A tyrosine sits amid the strands of muconolactone delta-isomerase from Streptomyces, in a site that also offers a run of acidic side chains and a small hydrophobic patch bordered by arginines. This surface was the target for a 115-residue nanobody. Every structure described here, and every gain, loss or tie in binding, was computed rather than measured.

Target sequence: MLSDPDESVSGMETAPTPDSGGEEHAVIAHFRLAGEGLGDADQRKLVYEAQRAMAAVTEEANVGEVDGNEFGGGKAVVYAYGPDADALFKVIEPILRGLPFRPAHVVLRRGDDASRVDL

Starting nanobody: QVQLVESGGGLVQAGGSLRLSCAASGFPVSNYNMYWYRQAPGKEREWVAAIFFFDNKTEYADSVKGRFTISRDNAKNTVYLQMNSLKPEDTAVYYCYVRERGGYWGQGTQVTVSA

Predicted complex (target, then binder):
Amino acid sequence: MLSDPDESVSGMETAPTPDSGGEEHAVIAHFRLAGEGLGDADQRKLVYEAQRAMAAVTEEANVGEVDGNEFGGGKAVVYAYGPDADALFKVIEPILRGLPFRPAHVVLRRGDDASRVDL
Amino acid sequence: QVQLVESGGGLVQAGGSLRLSCAASGFPVSNYNMYWYRQAPGKEREWVAAIFFFDNKTEYADSVKGRFTISRDNAKNTVYLQMNSLKPEDTAVYYCYVRERGGYWGQGTQVTVSA
Repeated sequence: MLSDPDESVSGMETAPTPDSGGEEHAVIAHFRLAGEGLGDADQRKLVYEAQRAMAAVTEEANVGEVDGNEFGGGKAVVYAYGPDADALFKVIEPILRGLPFRPAHVVLRRGDDASRVDL
Repeated sequence: QVQLVESGGGLVQAGGSLRLSCAASGFPVSNYNMYWYRQAPGKEREWVAAIFFFDNKTEYADSVKGRFTISRDNAKNTVYLQMNSLKPEDTAVYYCYVRERGGYWGQGTQVTVSA
């Protein structure tokens, strides 16, 4: 199971979509966990702690917000949003690279454009 | 406004097939990771499949690997779940899902697999 539905998305349905969604960028980090499925509890804990740390630094730098995560298929995917994916990634990149799960990559989505950064 | 509308559910005998559709509006499916979830009565909603937009890779829950295939048609802005070799254990409401700041769910489509 990718995630507890309430934990990753549906349980946090209170996060509003910005009215100007066409301008919002995303930083979407993908990690291959050891093993299959949702990963073990220790692996999920590491991702959750990184998510909390990223939320703190993005709030402090005022570059966006960390939205949530999805687990499944032996992968963890972490989502963050802001007006500028490059500025957002610069702030959270050290935390993402600190996670031990590989292979890993980040997709920077800038409206109709997207690019990939391997970690 | 983001909307997801599932269709294609129904009653089918074990061993049969169904194809679910998720018609999306308000965003292009080509730029978003798209997911299928399901929820059986009395159980928690569980992840079933994902398609990742950047490299088109797919992932599946172990319980459906080899039987289900997620795909998309960007021209129709639609995501599909082809379900083959259906089992009574696949009986559930199936939901399309996209994460766009907080996530959006479709209303679901019922799949019932009789023995």

Residues are numbered sequentially along each chain, not by an antibody scheme. In the starting model, the binder's CDR1 loop hydrogen-bonded to that tyrosine, target Tyr79, while CDR2 covered the hydrophobic patch and CDR3 met the acids. Each trial changed the best design so far, called the reference.

## Trial 1: Positions 54 and 99

Next to the reference, the variant with Phe54 to Leu and Arg99 to Tyr was predicted to bind far worse. Phe54 had rested on target Val107 and Ala114 through Arg116, while Arg99 formed salt bridges with target Asp67 and Glu70. No reliable pose emerged, so lost aromatic surface and lost charge are both only plausible causes.

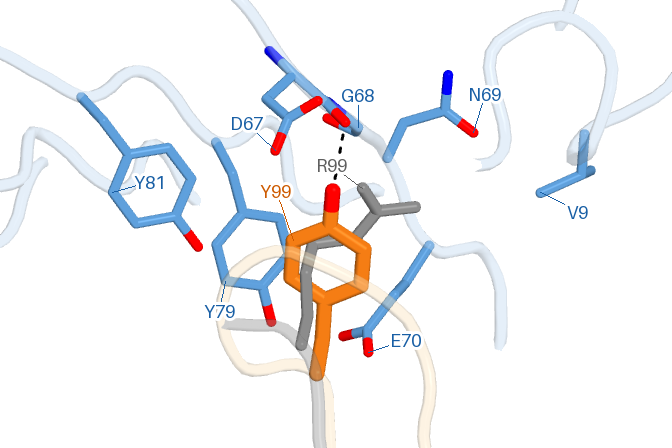
Arg99 to Tyr near target Asp67, Glu70 and Tyr79, with the old side chain gray, the new one orange and target residues blue. In every panel, a dashed line is a polar contact in that particular model; the description keeps to bonds found in a majority of the models.

## Trial 2: Positions 97 and 102

For predicted binding, changing Tyr97 to Trp and Gly102 to Asp was very harmful. Trp97 still touched target Glu70 but lacked the tyrosine's hydrogen bond to it. Gly102 had bonded through its backbone to target Asp67, and Asp102 instead put a negative charge beside that acid. The pose shifted, perhaps partly through repulsion.

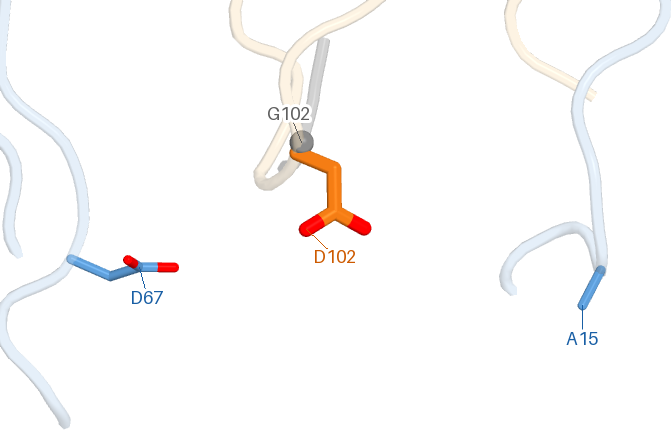
Gly102 to Asp, with target Ala15 and Asp67.

## Trial 3: Positions 31, 32 and 101

Three changes were made: Asn31 to Val, Tyr32 to Phe and Arg101 to Gly. The computed outcome was a steep decline. Both CDR1 positions stayed in contact with target Arg109, but Gly101 gave up salt bridges to target Glu24 and Glu65. That loss seems the likeliest cause, although binder Glu100 also lost its bridge to target Arg109.

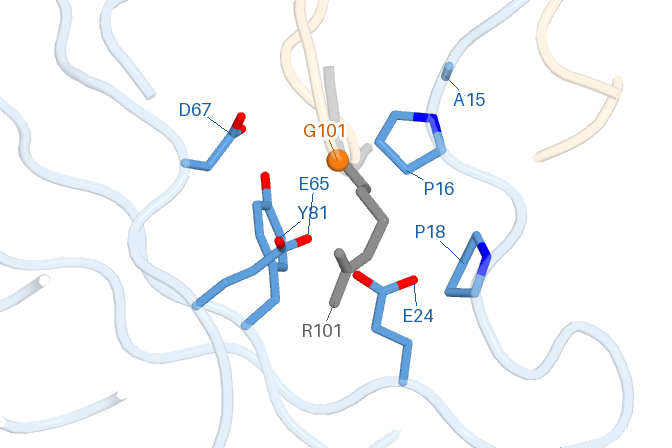
Arg101 to Gly, with target Glu24, Glu65 and Tyr81.

## Trial 4: Positions 32 and 52

Tyr32 to Asp with Phe52 to Leu gave a far worse binder in the prediction. Tyr32 had leaned on target Arg109, and Phe52 on target His30 and Lys75. Flat rings often pack well against such side chains, but the variant could not be placed reliably enough to show which loss mattered.

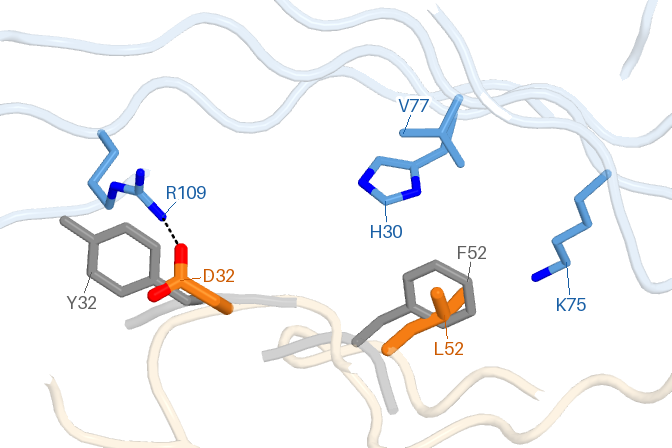
Phe52 to Leu and Tyr32 to Asp, with target His30, Lys75 and Arg109.

## Trial 5: Positions 103 and 104

Carrying Gly103 to Asp and Tyr104 to Gly, the binder formed a weaker modelled interaction than the reference. Neither CDR3 position held a consistent target contact before or after. Yet the pose moved, and binder Arg99 lost its bridge to target Asp67, suggesting that these residues help shape the loop.

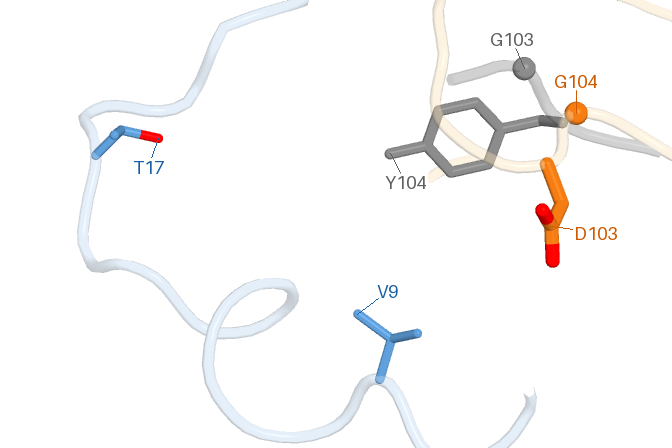
Gly103 to Asp and Tyr104 to Gly, with target Val9 and Thr17.

## Trial 6: Positions 31, 52 and 54

With Asn31 to Leu, Phe52 to Tyr and Phe54 to Tyr, predicted binding came out stronger. Leu31 kept the backbone hydrogen bond to target Arg109 and added packing against target Asp112. Both tyrosines preserved the phenylalanines' contacts, and Tyr52 also reached target Val77. Extra packing with the rings retained may explain the gain, though no single change can be credited. All three were carried into the new reference.

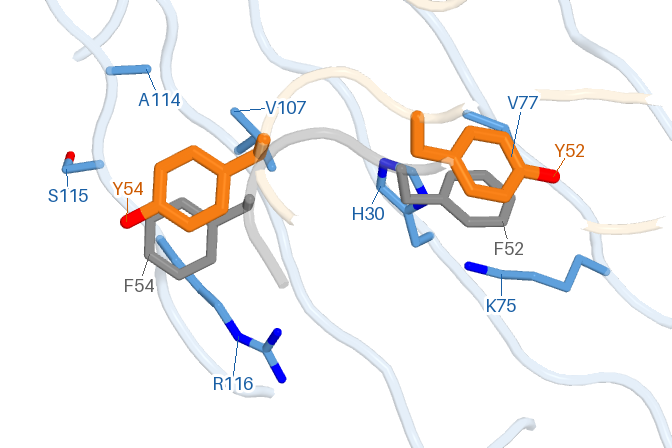
Phe54 to Tyr and Phe52 to Tyr, with target His30, Val77, Val107 and Arg116.

## Trial 7: Positions 32, 33 and 100

Compared with the reference, the variant with Tyr32 to Asn, Asn33 to Asp and Glu100 to Ile was predicted to bind about equally well. Asn32 traded packing on target Arg109 for a hydrogen bond, and Asp33 kept the bond to target Tyr79. Ile100 shed both a salt bridge to target Arg109 and a like-charge encounter with target Glu24, effects that may have cancelled. The changes were not kept.

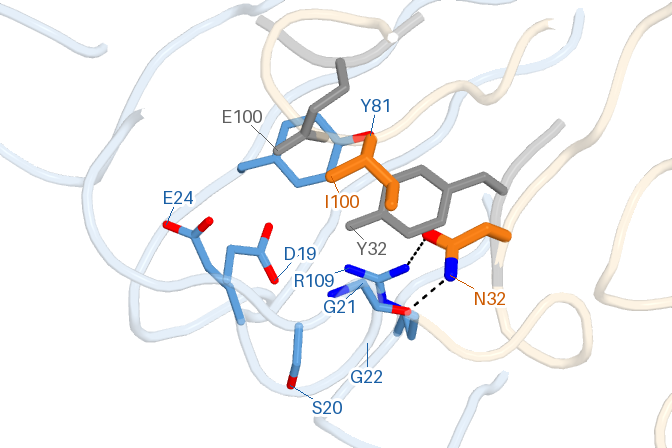
Glu100 to Ile and Tyr32 to Asn, with target Gly21, Glu24 and Arg109.

## Trial 8: Positions 99 and 101

For computed binding, changing Arg99 to Lys and Arg101 to Lys was inconsequential. Lys99 still paired with target Asp67, though no longer Glu70, and Lys101 bridged target Glu24 and Glu65 as before. Positive charge therefore seemed to matter more here than arginine's particular shape. The reference kept its arginines.

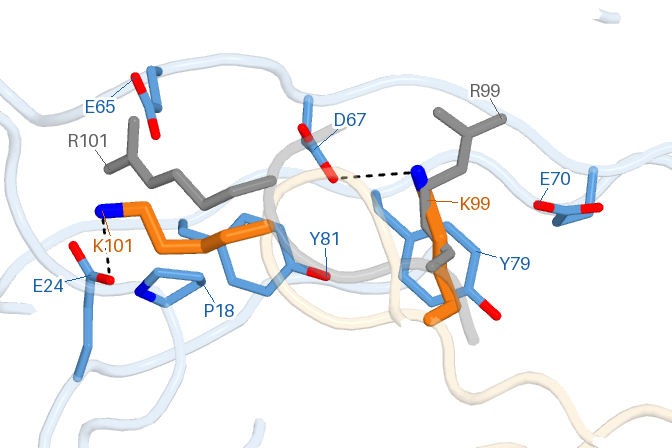
Arg99 to Lys and Arg101 to Lys, with target Glu24, Glu65, Asp67 and Glu70.

## Trial 9: Positions 35, 52 and 54

The binder received Tyr35 to Gln, Tyr52 to Val and Tyr54 to Asn. Predicted binding fell sharply. Tyr35 had lain against target Glu70 and hydrogen-bonded to target Tyr79, while the other two rings covered the target's strands around His30 and Val107. Removing three aromatics probably cost too much packing, though there was no dependable pose to inspect.

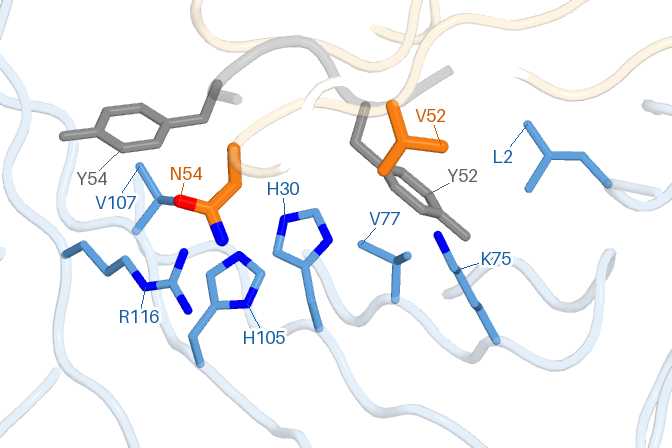
Tyr54 to Asn and Tyr52 to Val, with target His30, Lys75, Val107 and Arg116.

## Trial 10: Positions 28, 32 and 33

Pro28 to Ser, Tyr32 to His and Asn33 to His made a much poorer predicted binder. Ser28 grazed target Glu23, and His32 hydrogen-bonded to target Arg109. Position 33 switched its hydrogen bond from target Tyr79 to His30, while the pose shifted and binder Tyr52 lost contact with that histidine. The bulkier His33 may have crowded this spot.

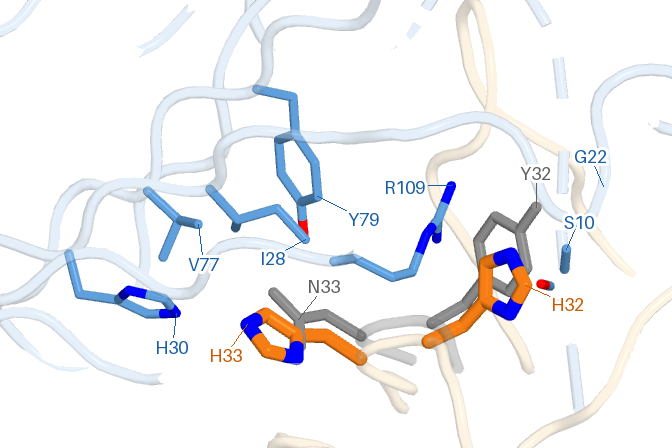
Asn33 to His and Tyr32 to His, with target His30, Tyr79 and Arg109.

## Trial 11: Positions 26, 28 and 31

Carrying Gly26 to Asp, Pro28 to Ile and Leu31 to Pro, the binder was expected to hold the target more weakly. Positions 26 and 28 had little or no contact either way. Pro31 retained the backbone bond to target Arg109 but lost leucine's packing on target Asp112. That loss, or altered CDR1 flexibility, could account for the decline.

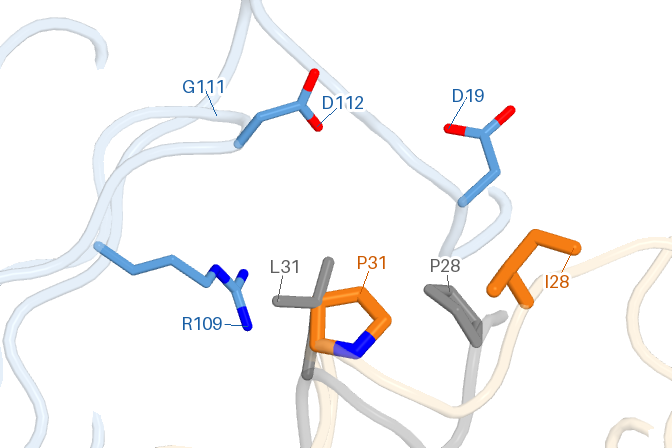
Leu31 to Pro and Pro28 to Ile, with target Asp19, Arg109 and Asp112.

## Trial 12: Positions 31, 52 and 53

With Leu31 to Tyr, Tyr52 to Lys and Phe53 to Met, computed binding came out far weaker. Phe53 had covered target Val107, Arg109 and Ala114, and Tyr52 had rested on target Lys75, an awkward neighbour for another lysine. Lost rings and charge repulsion are reasonable suspects, but the variant's placement was too uncertain to tell.

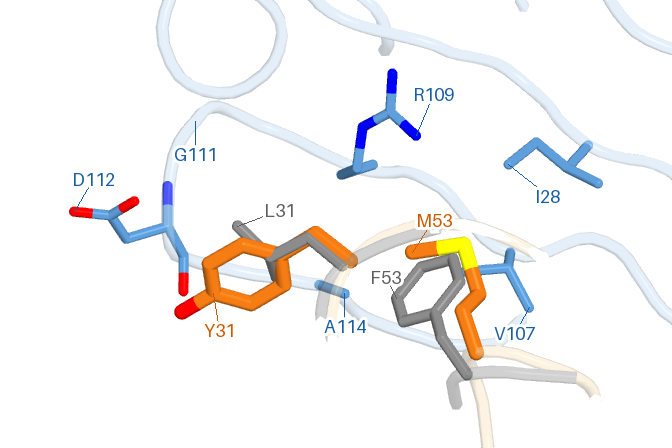
Phe53 to Met and Leu31 to Tyr, laid onto the reference pose, with target Val107, Arg109 and Asp112.

## Trial 13: Positions 32, 54 and 55

Next to the reference, the variant with Tyr32 to Phe, Tyr54 to Trp and Asp55 to Leu was predicted to bind far worse. Tyr32 had contacted target Arg109, and Asp55 had only brushed target Arg116. Tryptophan may have been too large for Tyr54's place beside target Val107, but without a trustworthy pose the cause stayed open.

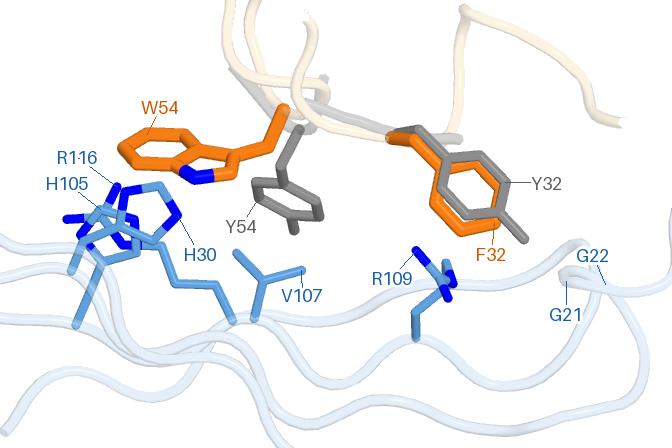
Tyr54 to Trp and Tyr32 to Phe, laid onto the reference pose, with target Val107, Arg109 and Arg116.

## Trial 14: Positions 54 and 99

For modelled binding, changing Tyr54 to Val and Arg99 to Asn was severely damaging. As in trial 1, the changes took a ring off the target's Val107 patch and a positive charge away from its Asp67 and Glu70. Again no convincing pose resulted, and the two effects could not be separated.

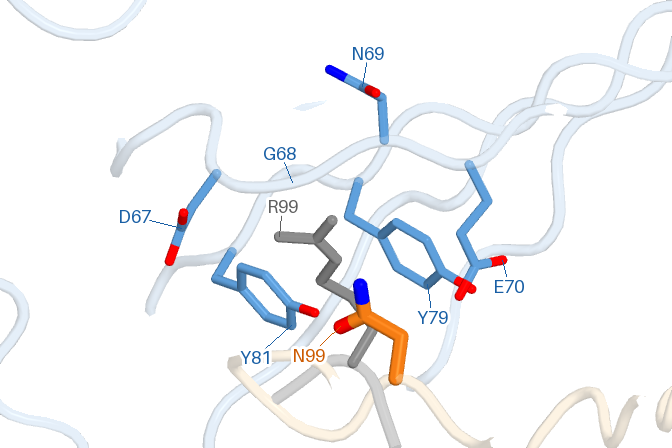
Arg99 to Asn, with target Asp67, Glu70 and Tyr79.

## Trial 15: Positions 28 and 32

Two changes were made: Pro28 to Thr and Tyr32 to His. The predicted outcome was an improvement. Where proline had made no lasting contact, Thr28 hydrogen-bonded to target Glu23 through both backbone and side chain. His32 packed against the same loop residue and hydrogen-bonded to target Arg109. Together they appeared to give CDR1 a new anchor, and both entered the reference. His32 had also featured in trial 10, which points to its companions as the problem there.

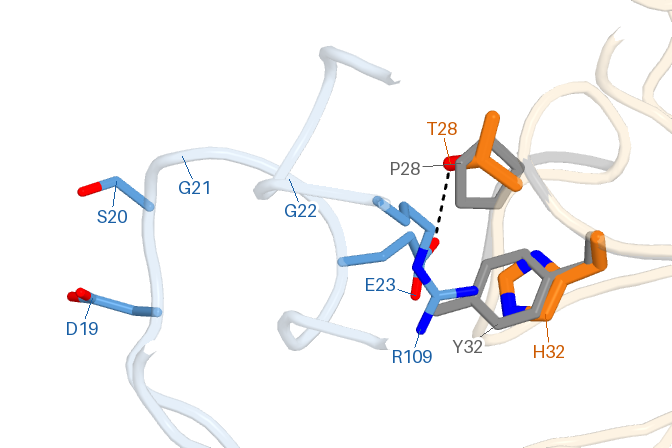
Tyr32 to His and Pro28 to Thr, with target Glu23 and Arg109.

## Trial 16: Positions 100 and 101

Glu100 to Asn with Arg101 to Gly produced a far worse computed binder. Glu100's salt bridge to target Arg109 vanished, as did Arg101's to target Glu24 and Glu65, and the nanobody adopted a different pose. Since trial 7 tolerated losing Glu100 and trial 3 also suffered with Gly101, the missing arginine was the likelier cause.

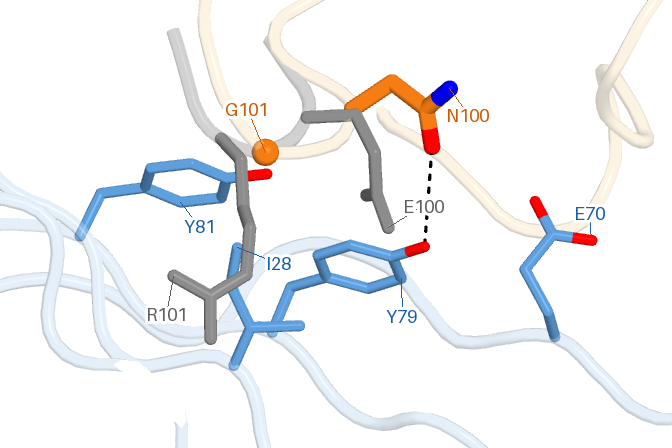
Arg101 to Gly and Glu100 to Asn, with the old binder laid onto the new pose near target Glu70, Tyr79 and Tyr81.

## Trial 17: Positions 31, 33 and 52

Carrying Leu31 to Ser, Asn33 to Glu and Tyr52 to Ser, the binder formed a much weaker predicted interaction. The serines surrendered packing on target Glu23, Asp112 and Lys75. In the shifted pose, Glu33 lay against target His30 and made no bond to target Tyr79. As Asp33 had been tolerated, its length seemed more suspect than its charge.

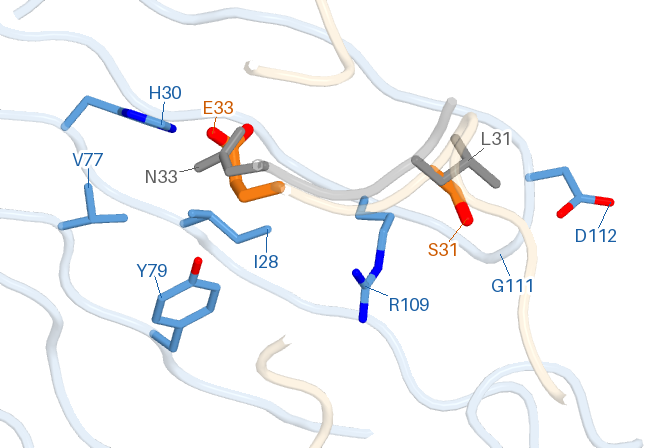
Leu31 to Ser and Asn33 to Glu, with target His30, Tyr79 and Asp112.

## Trial 18: Positions 27, 53 and 99

With Phe27 to His, Phe53 to Leu and Arg99 to Tyr, modelled binding came out weaker. Position 27 had scarcely met the target. Leu53 retained target Ile28 and Val107 but lost Arg109 and Ala114, while Tyr99 offered hydrogen bonds in place of salt bridges to target Asp67 and Glu70. The pose moved and binder Thr28 let go of target Glu23, so several losses probably contributed.

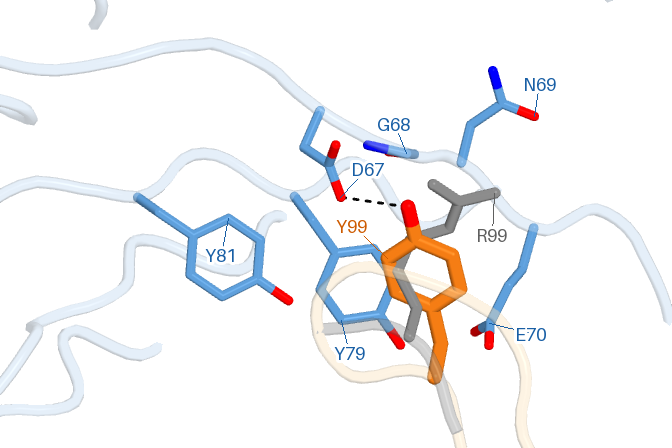
Arg99 to Tyr, with target Asp67, Gly68, Glu70 and Tyr79.

## Trial 19: Positions 28 and 100

Against the reference, the variant with Thr28 to Ser and Glu100 to Ile was predicted to bind about equally well. Ser28 lost the hydrogen bonds to target Glu23, but binder His32 gained one. Ile100 gave up the bridge to target Arg109 while removing a negative charge near target Glu23 and Glu24. These trades may have balanced, and the reference stayed unchanged.

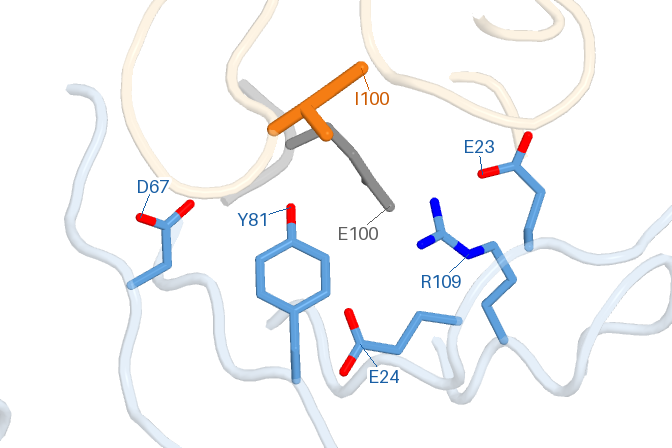
Glu100 to Ile, with target Glu23, Glu24, Tyr81 and Arg109.

## What this target wants

The best design came from trial 15 and was predicted to bind far better than the start, with a confidently modelled interface. It carried Pro28 to Thr, Asn31 to Leu, Tyr32 to His, Phe52 to Tyr and Phe54 to Tyr.

Final nanobody: QVQLVESGGGLVQAGGSLRLSCAASGFTVSLHNMYWYRQAPGKEREWVAAIYFYDNKTEYADSVKGRFTISRDNAKNTVYLQMNSLKPEDTAVYYCYVRERGGYWGQGTQVTVSA

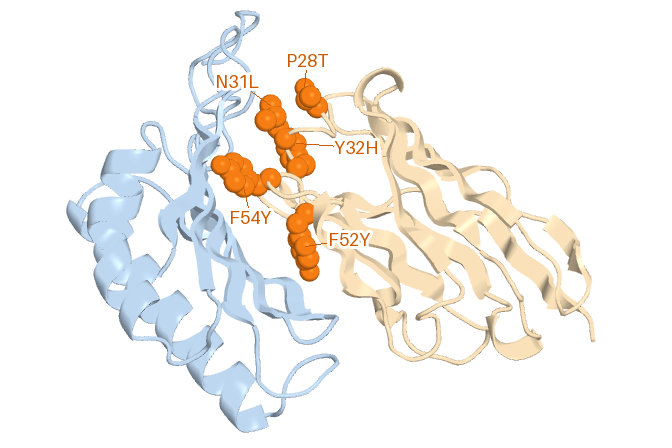
The final complex, with the target pale blue, the binder pale orange and side chains that differ from the start as orange spheres.

Because every trial combined changes, the preferences of individual positions are inferences. The predictions favored positive charge at binder positions 99 and 101, either Arg or Lys, facing target Glu24, Glu65, Asp67 and Glu70. They also favored aromatic rings at binder positions 52 to 54, best as Tyr, Phe and Tyr, across the target's strands. Binder Tyr35, Tyr37 and Tyr97 supplied hydrogen bonds around target Glu70 and Tyr79.

In CDR1, the models preferred a short Asn or Asp at 33 for target Tyr79, Leu at 31 for packing, and a small hydroxyl-bearing residue at 28 together with His32 near target Glu23 and Arg109. Binder position 100 accepted either Glu or Ile. The predictions argued against stripping the CDR2 rings, neutralizing 99 or 101, enlarging 33, placing an acid beside target Asp67, or assuming that CDR3 residues without target contacts are free to change.